The surface we want to cover has an exposed phenylalanine, a cluster of acidic side chains, and a proline-rich tail with hydrophobic residues near its end. It belongs to fungal diphthamide biosynthesis protein 3.

Here is the target: MASAAYDQIEIEDMVFHPETQLFTYPCPCGDRFEVFIDDLFDGETRAVCPSCSLEIDVIFEQEDLAEYYEEAGVQPPEPLAIAT

And here is our starting minibinder, 92 residues long: PSLMERRLNAAERLIRETGAPSGGELMFRLMEFNRIIESEEGKNIKKLVLARREAMMAIRRVASQISLKYADMIKEIMKLNRDVMKQALRNQ

In silico complex, binder last:
């Protein structure tokens, strides 16, 4: 059973870090929610705060990821063969 | 056991169960990622990210070579690989 998300955050409201390819968003605990772009590409929709384990839903479309991959200077990975 | 050990153990089990042709490359890339994490090279974020992505690509290649009944084992390895990277970034 999935835990309830603390909030739903649009991807454009998150901070993208091209050097680590990580999206972050401030957590109420003082740390930050984190999710890698490659995991969003694979169908992950949750960013998790490593300090308090709160989660947020990241609201995005798959086509949104292309501009972030361009910013990071890398290509998206091959799609997972086990999806679906 | 550590996240790195759990990840290697999970990958070894998957390869043993499936005989995936790219299994050796997967083990190599996971061990190389571990080595970089534990070395001075891992302080260079670009090298750390590259090592993670190469391990991820090796996992994906193995996933494309095996039956879908092993999907849960692949998801476990991917989760562990993600958690290893998050831990490594925190130790920087």
């Amino acid at each position: 059973m999935a835990s309830a998300a603390y909030d739903q955050i649009e991807i454009e409201d998150m901070v993208f870090h091209p050097e680590t390819q990580l999206f972050t968003y401030p957590c109420p605990c003082g740390d930050r929610f984190e999710v890698f772009i490659d995991d969003l590409f694979d169908g992950e929709t949750r960013a998790v705060c490593p300090s308090c384990s709160l989660e947020i839903d990241v609201i995005f479309e798959q086509e949104d990821l292309a501009e972030y991959y361009e910013e990071a200077g890398v290509q998206p990975p091959e799609p997972l063969a086990i999806a679906t | 056991p550590s996240l790195m050990e759990r990840r290697l153990n999970a990958a070894e089990r998957l390869i043993r169960e499936t005989g995936a042709p790219s299994g050796g490359e997967l083990m190599f890339r996971l061990m190389e990622f571990n080595r970089i994490i534990e070395s001075e090279e891992g302080k260079n974020i670009k090298k750390l990210v590259l090592a993670r992505r190469e391990a991820m690509m090796a996992i994906r290649r193995v996933a494309s070579q095996i039956s879908l009944k092993y999907a849960d084992m692949i998801k476990e390895i991917m989760k562990l690989n993600r958690d290893v990277m998050k831990q490594a970034l925190r130790n920087q």

The binder meets this surface mainly through its third and fourth helices, and every mutation we discuss is in the binder. All structures and binding effects are computed, so experiments might tell a different story.

We begin with p.Arg53Tyr and p.Arg90Ala. Arg53, on helix 3, pairs with the target's Asp38, rests on Val74, and hydrogen-bonds to Gln21 and the Gln75 backbone. Arg90, on helix 4, pairs with target Asp31 and Glu34. Predicted affinity is far lower, and no reliable pose emerges. Lost charge pairing is plausible, though we cannot apportion blame.

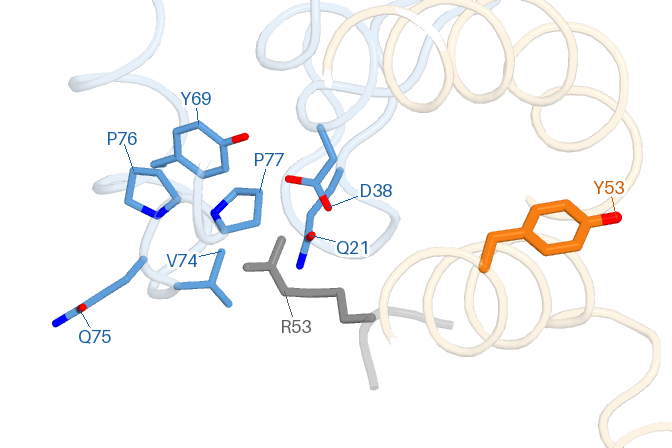
Here p.Arg53Tyr is overlaid on the earlier pose, with the old side chain gray, the new one orange, and target residues, including Gln21 and Asp38, blue. In every panel, a dashed line is a polar contact in that particular model; only those that persist from model to model count as bonds in the text.

Back at the start, take p.Met85Phe and p.Arg90Ile, both on helix 4. Met85 lies against the target's Phe36, and Arg90 touches Pro50 besides its acidic partners. The design ranks lower, with its placement uncertain. Either crowding at Phe36 or missing salt bridges could be responsible.

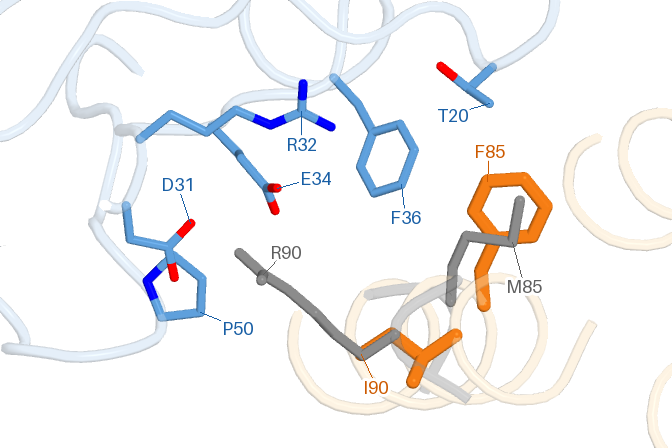
We see p.Met85Phe and p.Arg90Ile with target Asp31, Glu34 and Phe36.

What about p.Arg53Gln alone, replacing the partner of target Asp38? Predicted affinity is about the same, so we keep the start. Glutamine retains only the hydrogen bond to Gln21, which suggests that a neutral polar side chain can suffice here.

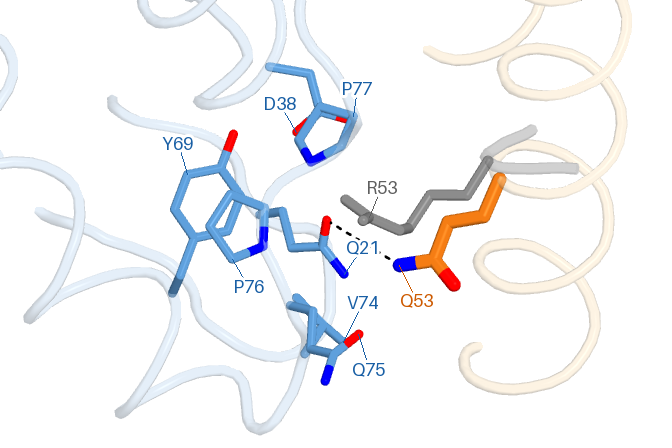
This is p.Arg53Gln with target Gln21, Asp38 and Val74.

In a binder loop, p.Leu68Gly removes a side chain resting on the target's Ile82. The predicted effect is neutral, and leucine stays. Glycine only grazes the tail, so the original contact probably contributes little.

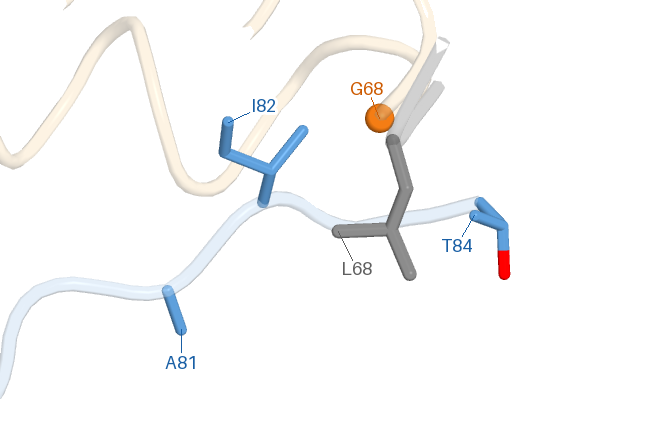
The mutation p.Leu68Gly appears with target Ala81, Ile82 and Thr84.

Now combine p.Ser64Leu and p.Lys75Met. Ser64, on helix 3, just brushes target Ala81, while Lys75, on helix 4, lies against Ile82. The pair is expected to hurt. Without a dependable pose, the contacts cannot tell us why.

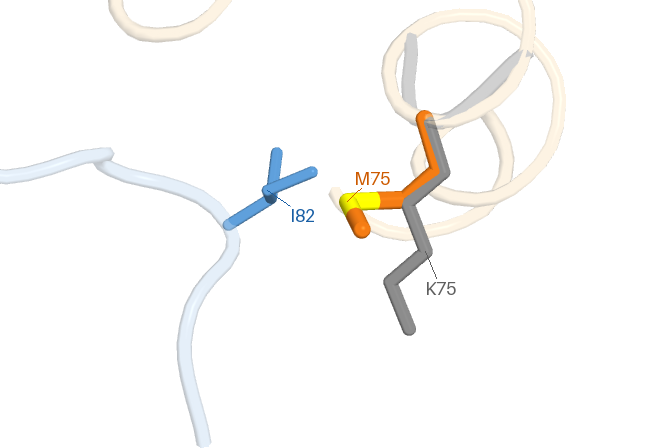
Here p.Lys75Met is laid onto the earlier pose beside target Ile82.

Consider p.Arg60Ile on helix 3. This arginine pairs with target Asp42, touches Pro77 and Leu80, and hydrogen-bonds to the Glu78 backbone. The mutation is predicted to weaken binding. Isoleucine merely skims Glu78, presumably lacking the reach and charge to link the acidic patch to the tail.

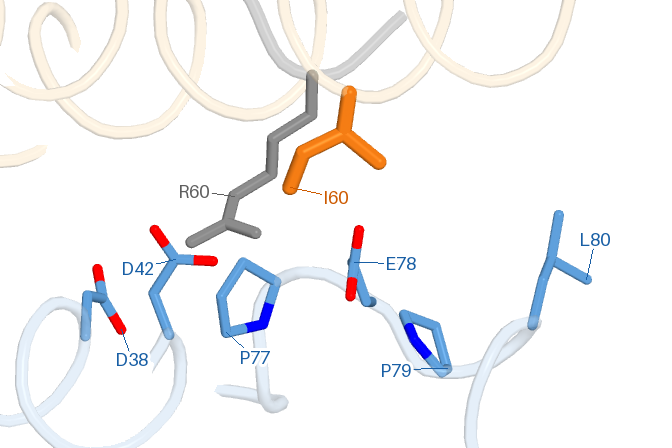
We see p.Arg60Ile with target Asp42, Pro77, Glu78 and Leu80.

Next, p.Arg53Tyr returns alongside p.Arg82Thr on helix 4. These arginines form salt bridges with target Asp38 and Asp39, respectively. The design ranks far lower and finds no convincing pose. Stripping positive charge from opposite neighboring acids is a likely cause, but neither mutation is isolated.

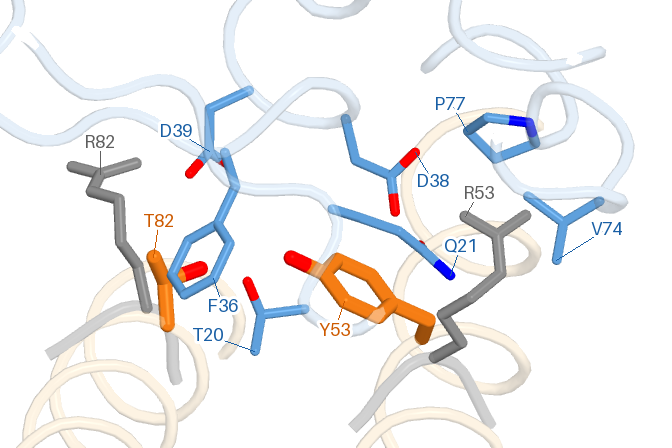
Overlaid on the earlier pose are p.Arg53Tyr and p.Arg82Thr, with target Phe36, Asp38 and Asp39.

With p.Leu68Trp, we enlarge the loop residue touching target Ile82. The ranking is essentially unchanged, and the start remains the running best. Tryptophan still contacts Ile82. Since glycine fares similarly, size seems to matter little here.

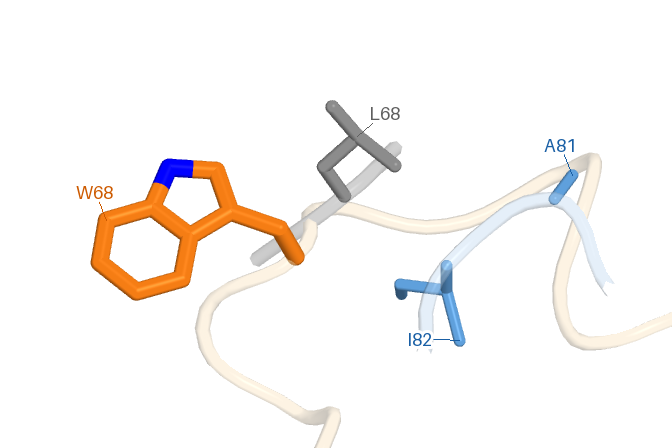
This is p.Leu68Trp beside target Ala81 and Ile82.

On helix 3, take p.Arg52Tyr and p.Ser64Trp. Arg52 leans on target Phe36 and pairs with Asp39, while Ser64 hardly reaches Ala81. Predicted affinity is higher, and both mutations enter the running best. Tyr52 contacts Phe36 and hydrogen-bonds to Asp39; Trp64 covers Ala81 and hydrogen-bonds to the Pro79 backbone. The binder's Met56 and Arg60 lose some packing. Rings that can also donate hydrogen bonds may suit these sites, though we cannot divide the credit.

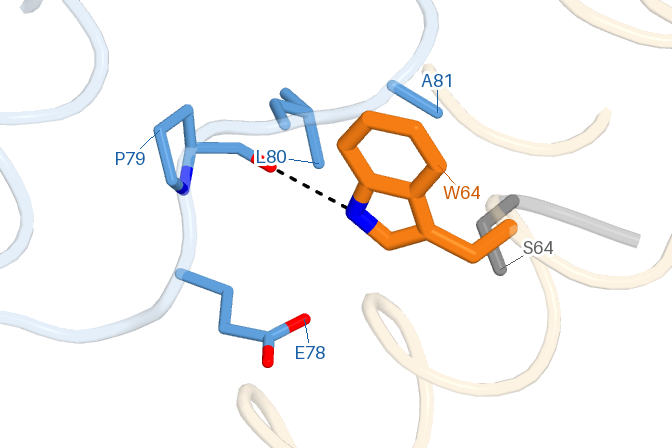
The mutation p.Ser64Trp appears with target Pro79, Leu80 and Ala81.

On that background, p.Leu89Phe changes a helix 4 residue nestled against target Phe36. The predicted effect is strongly negative. The new ring contacts Leu22 and Glu34 instead, suggesting that it cannot fit where leucine sits.

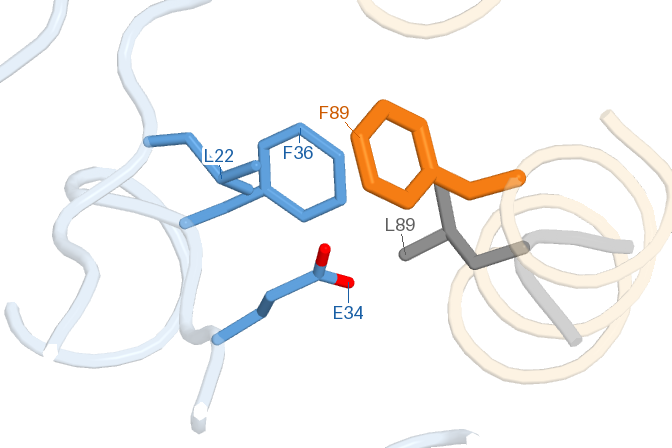
We see p.Leu89Phe with target Leu22, Glu34 and Phe36.

Earlier in that helix, p.Ala71Phe replaces a small residue touching target Ile82. This design ranks far below the running best, and its pose is unresolved. There may simply be no room for a ring.

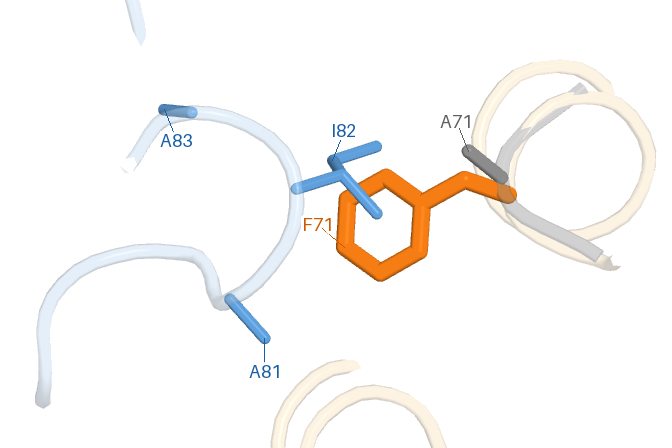
Here p.Ala71Phe is overlaid on the earlier pose near target Ala81, Ile82 and Ala83.

A turn along, p.Lys75Ile alters another neighbor of target Ile82. It is expected to hurt. Isoleucine still touches Ile82, so the contacts leave this result unexplained.

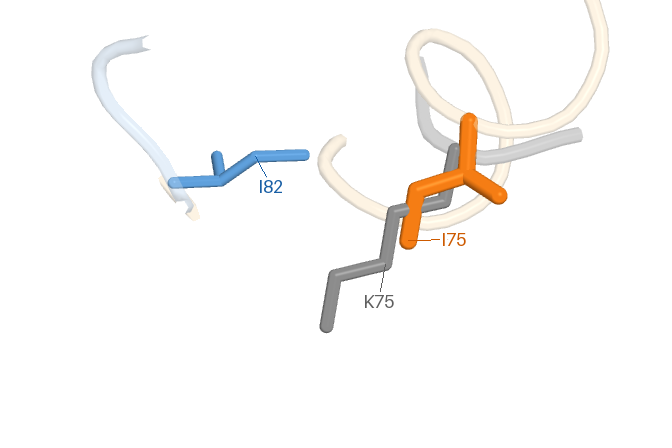
This is p.Lys75Ile beside target Ile82.

Now p.Met56Arg, on helix 3, where the running best's methionine only grazes target Asp39. The mutation is predicted to strengthen binding, and we carry it forward. Arg56 forms salt bridges with Asp39 and Asp42, lies against Asp38, and hydrogen-bonds to its backbone. Matching the acidic patch probably outweighs the tail contacts that binder Lys75 and Met78 lose.

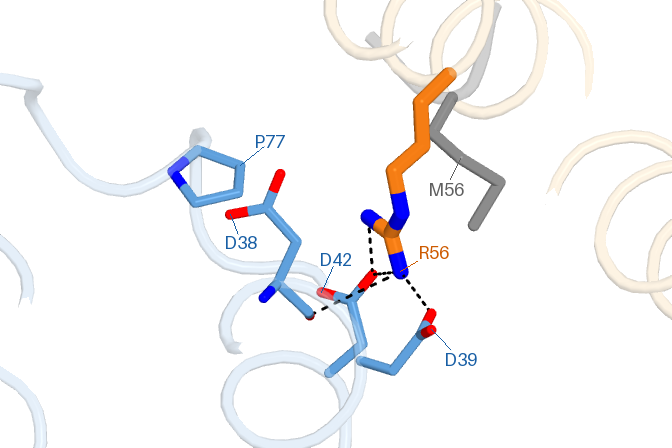
The mutation p.Met56Arg appears with target Asp38, Asp39 and Asp42.

With p.Tyr52Val, we replace the ring now resting on target Phe36. Predicted affinity is much lower, with no trustworthy pose. Tyrosine and arginine both reach Phe36, whereas valine may be too short, and it is also less suited to a helix.

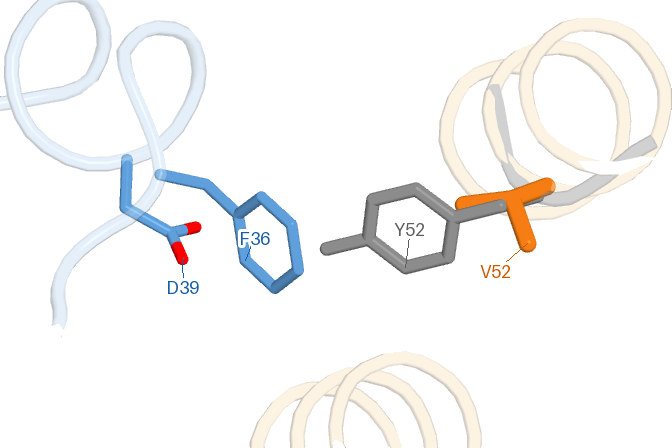
We see p.Tyr52Val with target Phe36 and Asp39.

Next door, p.Arg53Val replaces the arginine still engaging target Gln21, Asp38, Val74 and Gln75. The predicted effect is strongly negative, and the binder has no settled placement. Because glutamine is tolerated in the starting design, lost reach and hydrogen bonding seem a better explanation than charge alone.

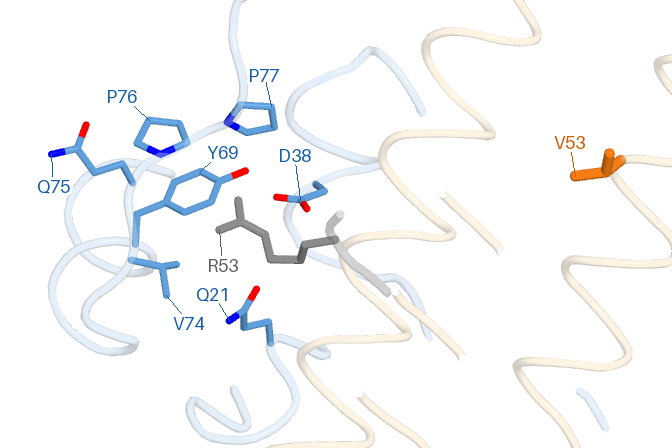
Here p.Arg53Val is laid onto the earlier pose with target Gln21, Asp38 and Val74.

Also on helix 3, p.Arg61Lys changes a residue with no persistent target contact. The design ranks higher and becomes the running best. Lysine makes no lasting contact either. Binder Arg56 gains packing against target Asp39, but the contacts offer no direct explanation.

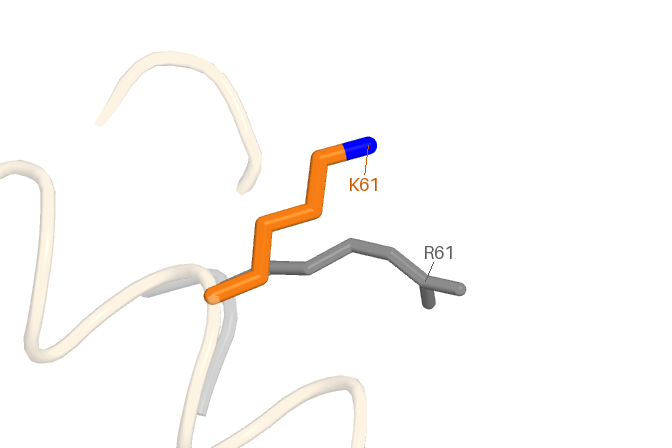
This is p.Arg61Lys, with no target residue near enough to draw.

Then p.Arg56Gly removes the side chain engaging target Asp38, Asp39 and Asp42. It is predicted to weaken binding, so arginine stays. Glycine has no stable hold on the target, and contacts shift along the tail. Lost salt bridges and a more flexible helix could both contribute.

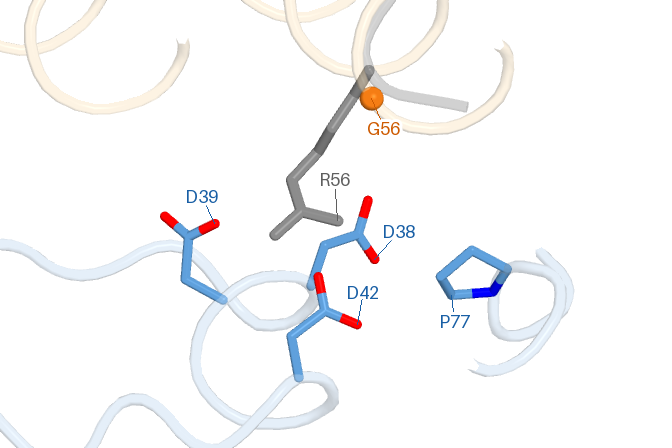
We see p.Arg56Gly with target Asp38, Asp39 and Asp42.

The best design overall carries p.Arg52Tyr, p.Met56Arg, p.Arg61Lys and p.Ser64Trp. It ranks far higher than the start, with a confidently predicted interface.

Here is its sequence: PSLMERRLNAAERLIRETGAPSGGELMFRLMEFNRIIESEEGKNIKKLVLAYREARMAIRKVAWQISLKYADMIKEIMKLNRDVMKQALRNQ

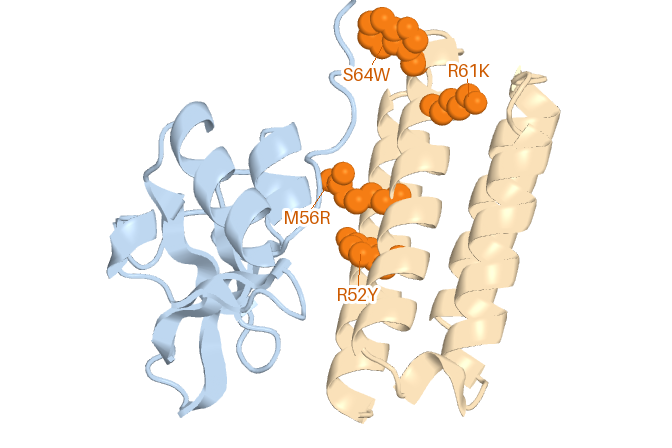
The whole final complex shows the target in pale blue, the binder in pale orange, and the mutated side chains as orange spheres.

So what does this target want? The predictions favor long, positive side chains facing its acids, most clearly binder Arg56 and Arg60. Arg82 and Arg90 also form salt bridges, though our evidence for them comes from paired mutations. Position 53 appears to need reach and hydrogen bonding, from arginine or glutamine.

Around the target's Phe36, the predictions favor binder Tyr52, Met85 and Leu89. For the tail they favor Trp64, which arrives together with Tyr52 and ends up against target Leu80 and Ile82. Binder position 68 is permissive, and lysine is preferred at 61 for reasons we cannot see. They argue against beta-branched residues at 52, 53, 60 and 75, glycine at 56, and phenylalanine at 71 or 89, where smaller side chains already meet the target.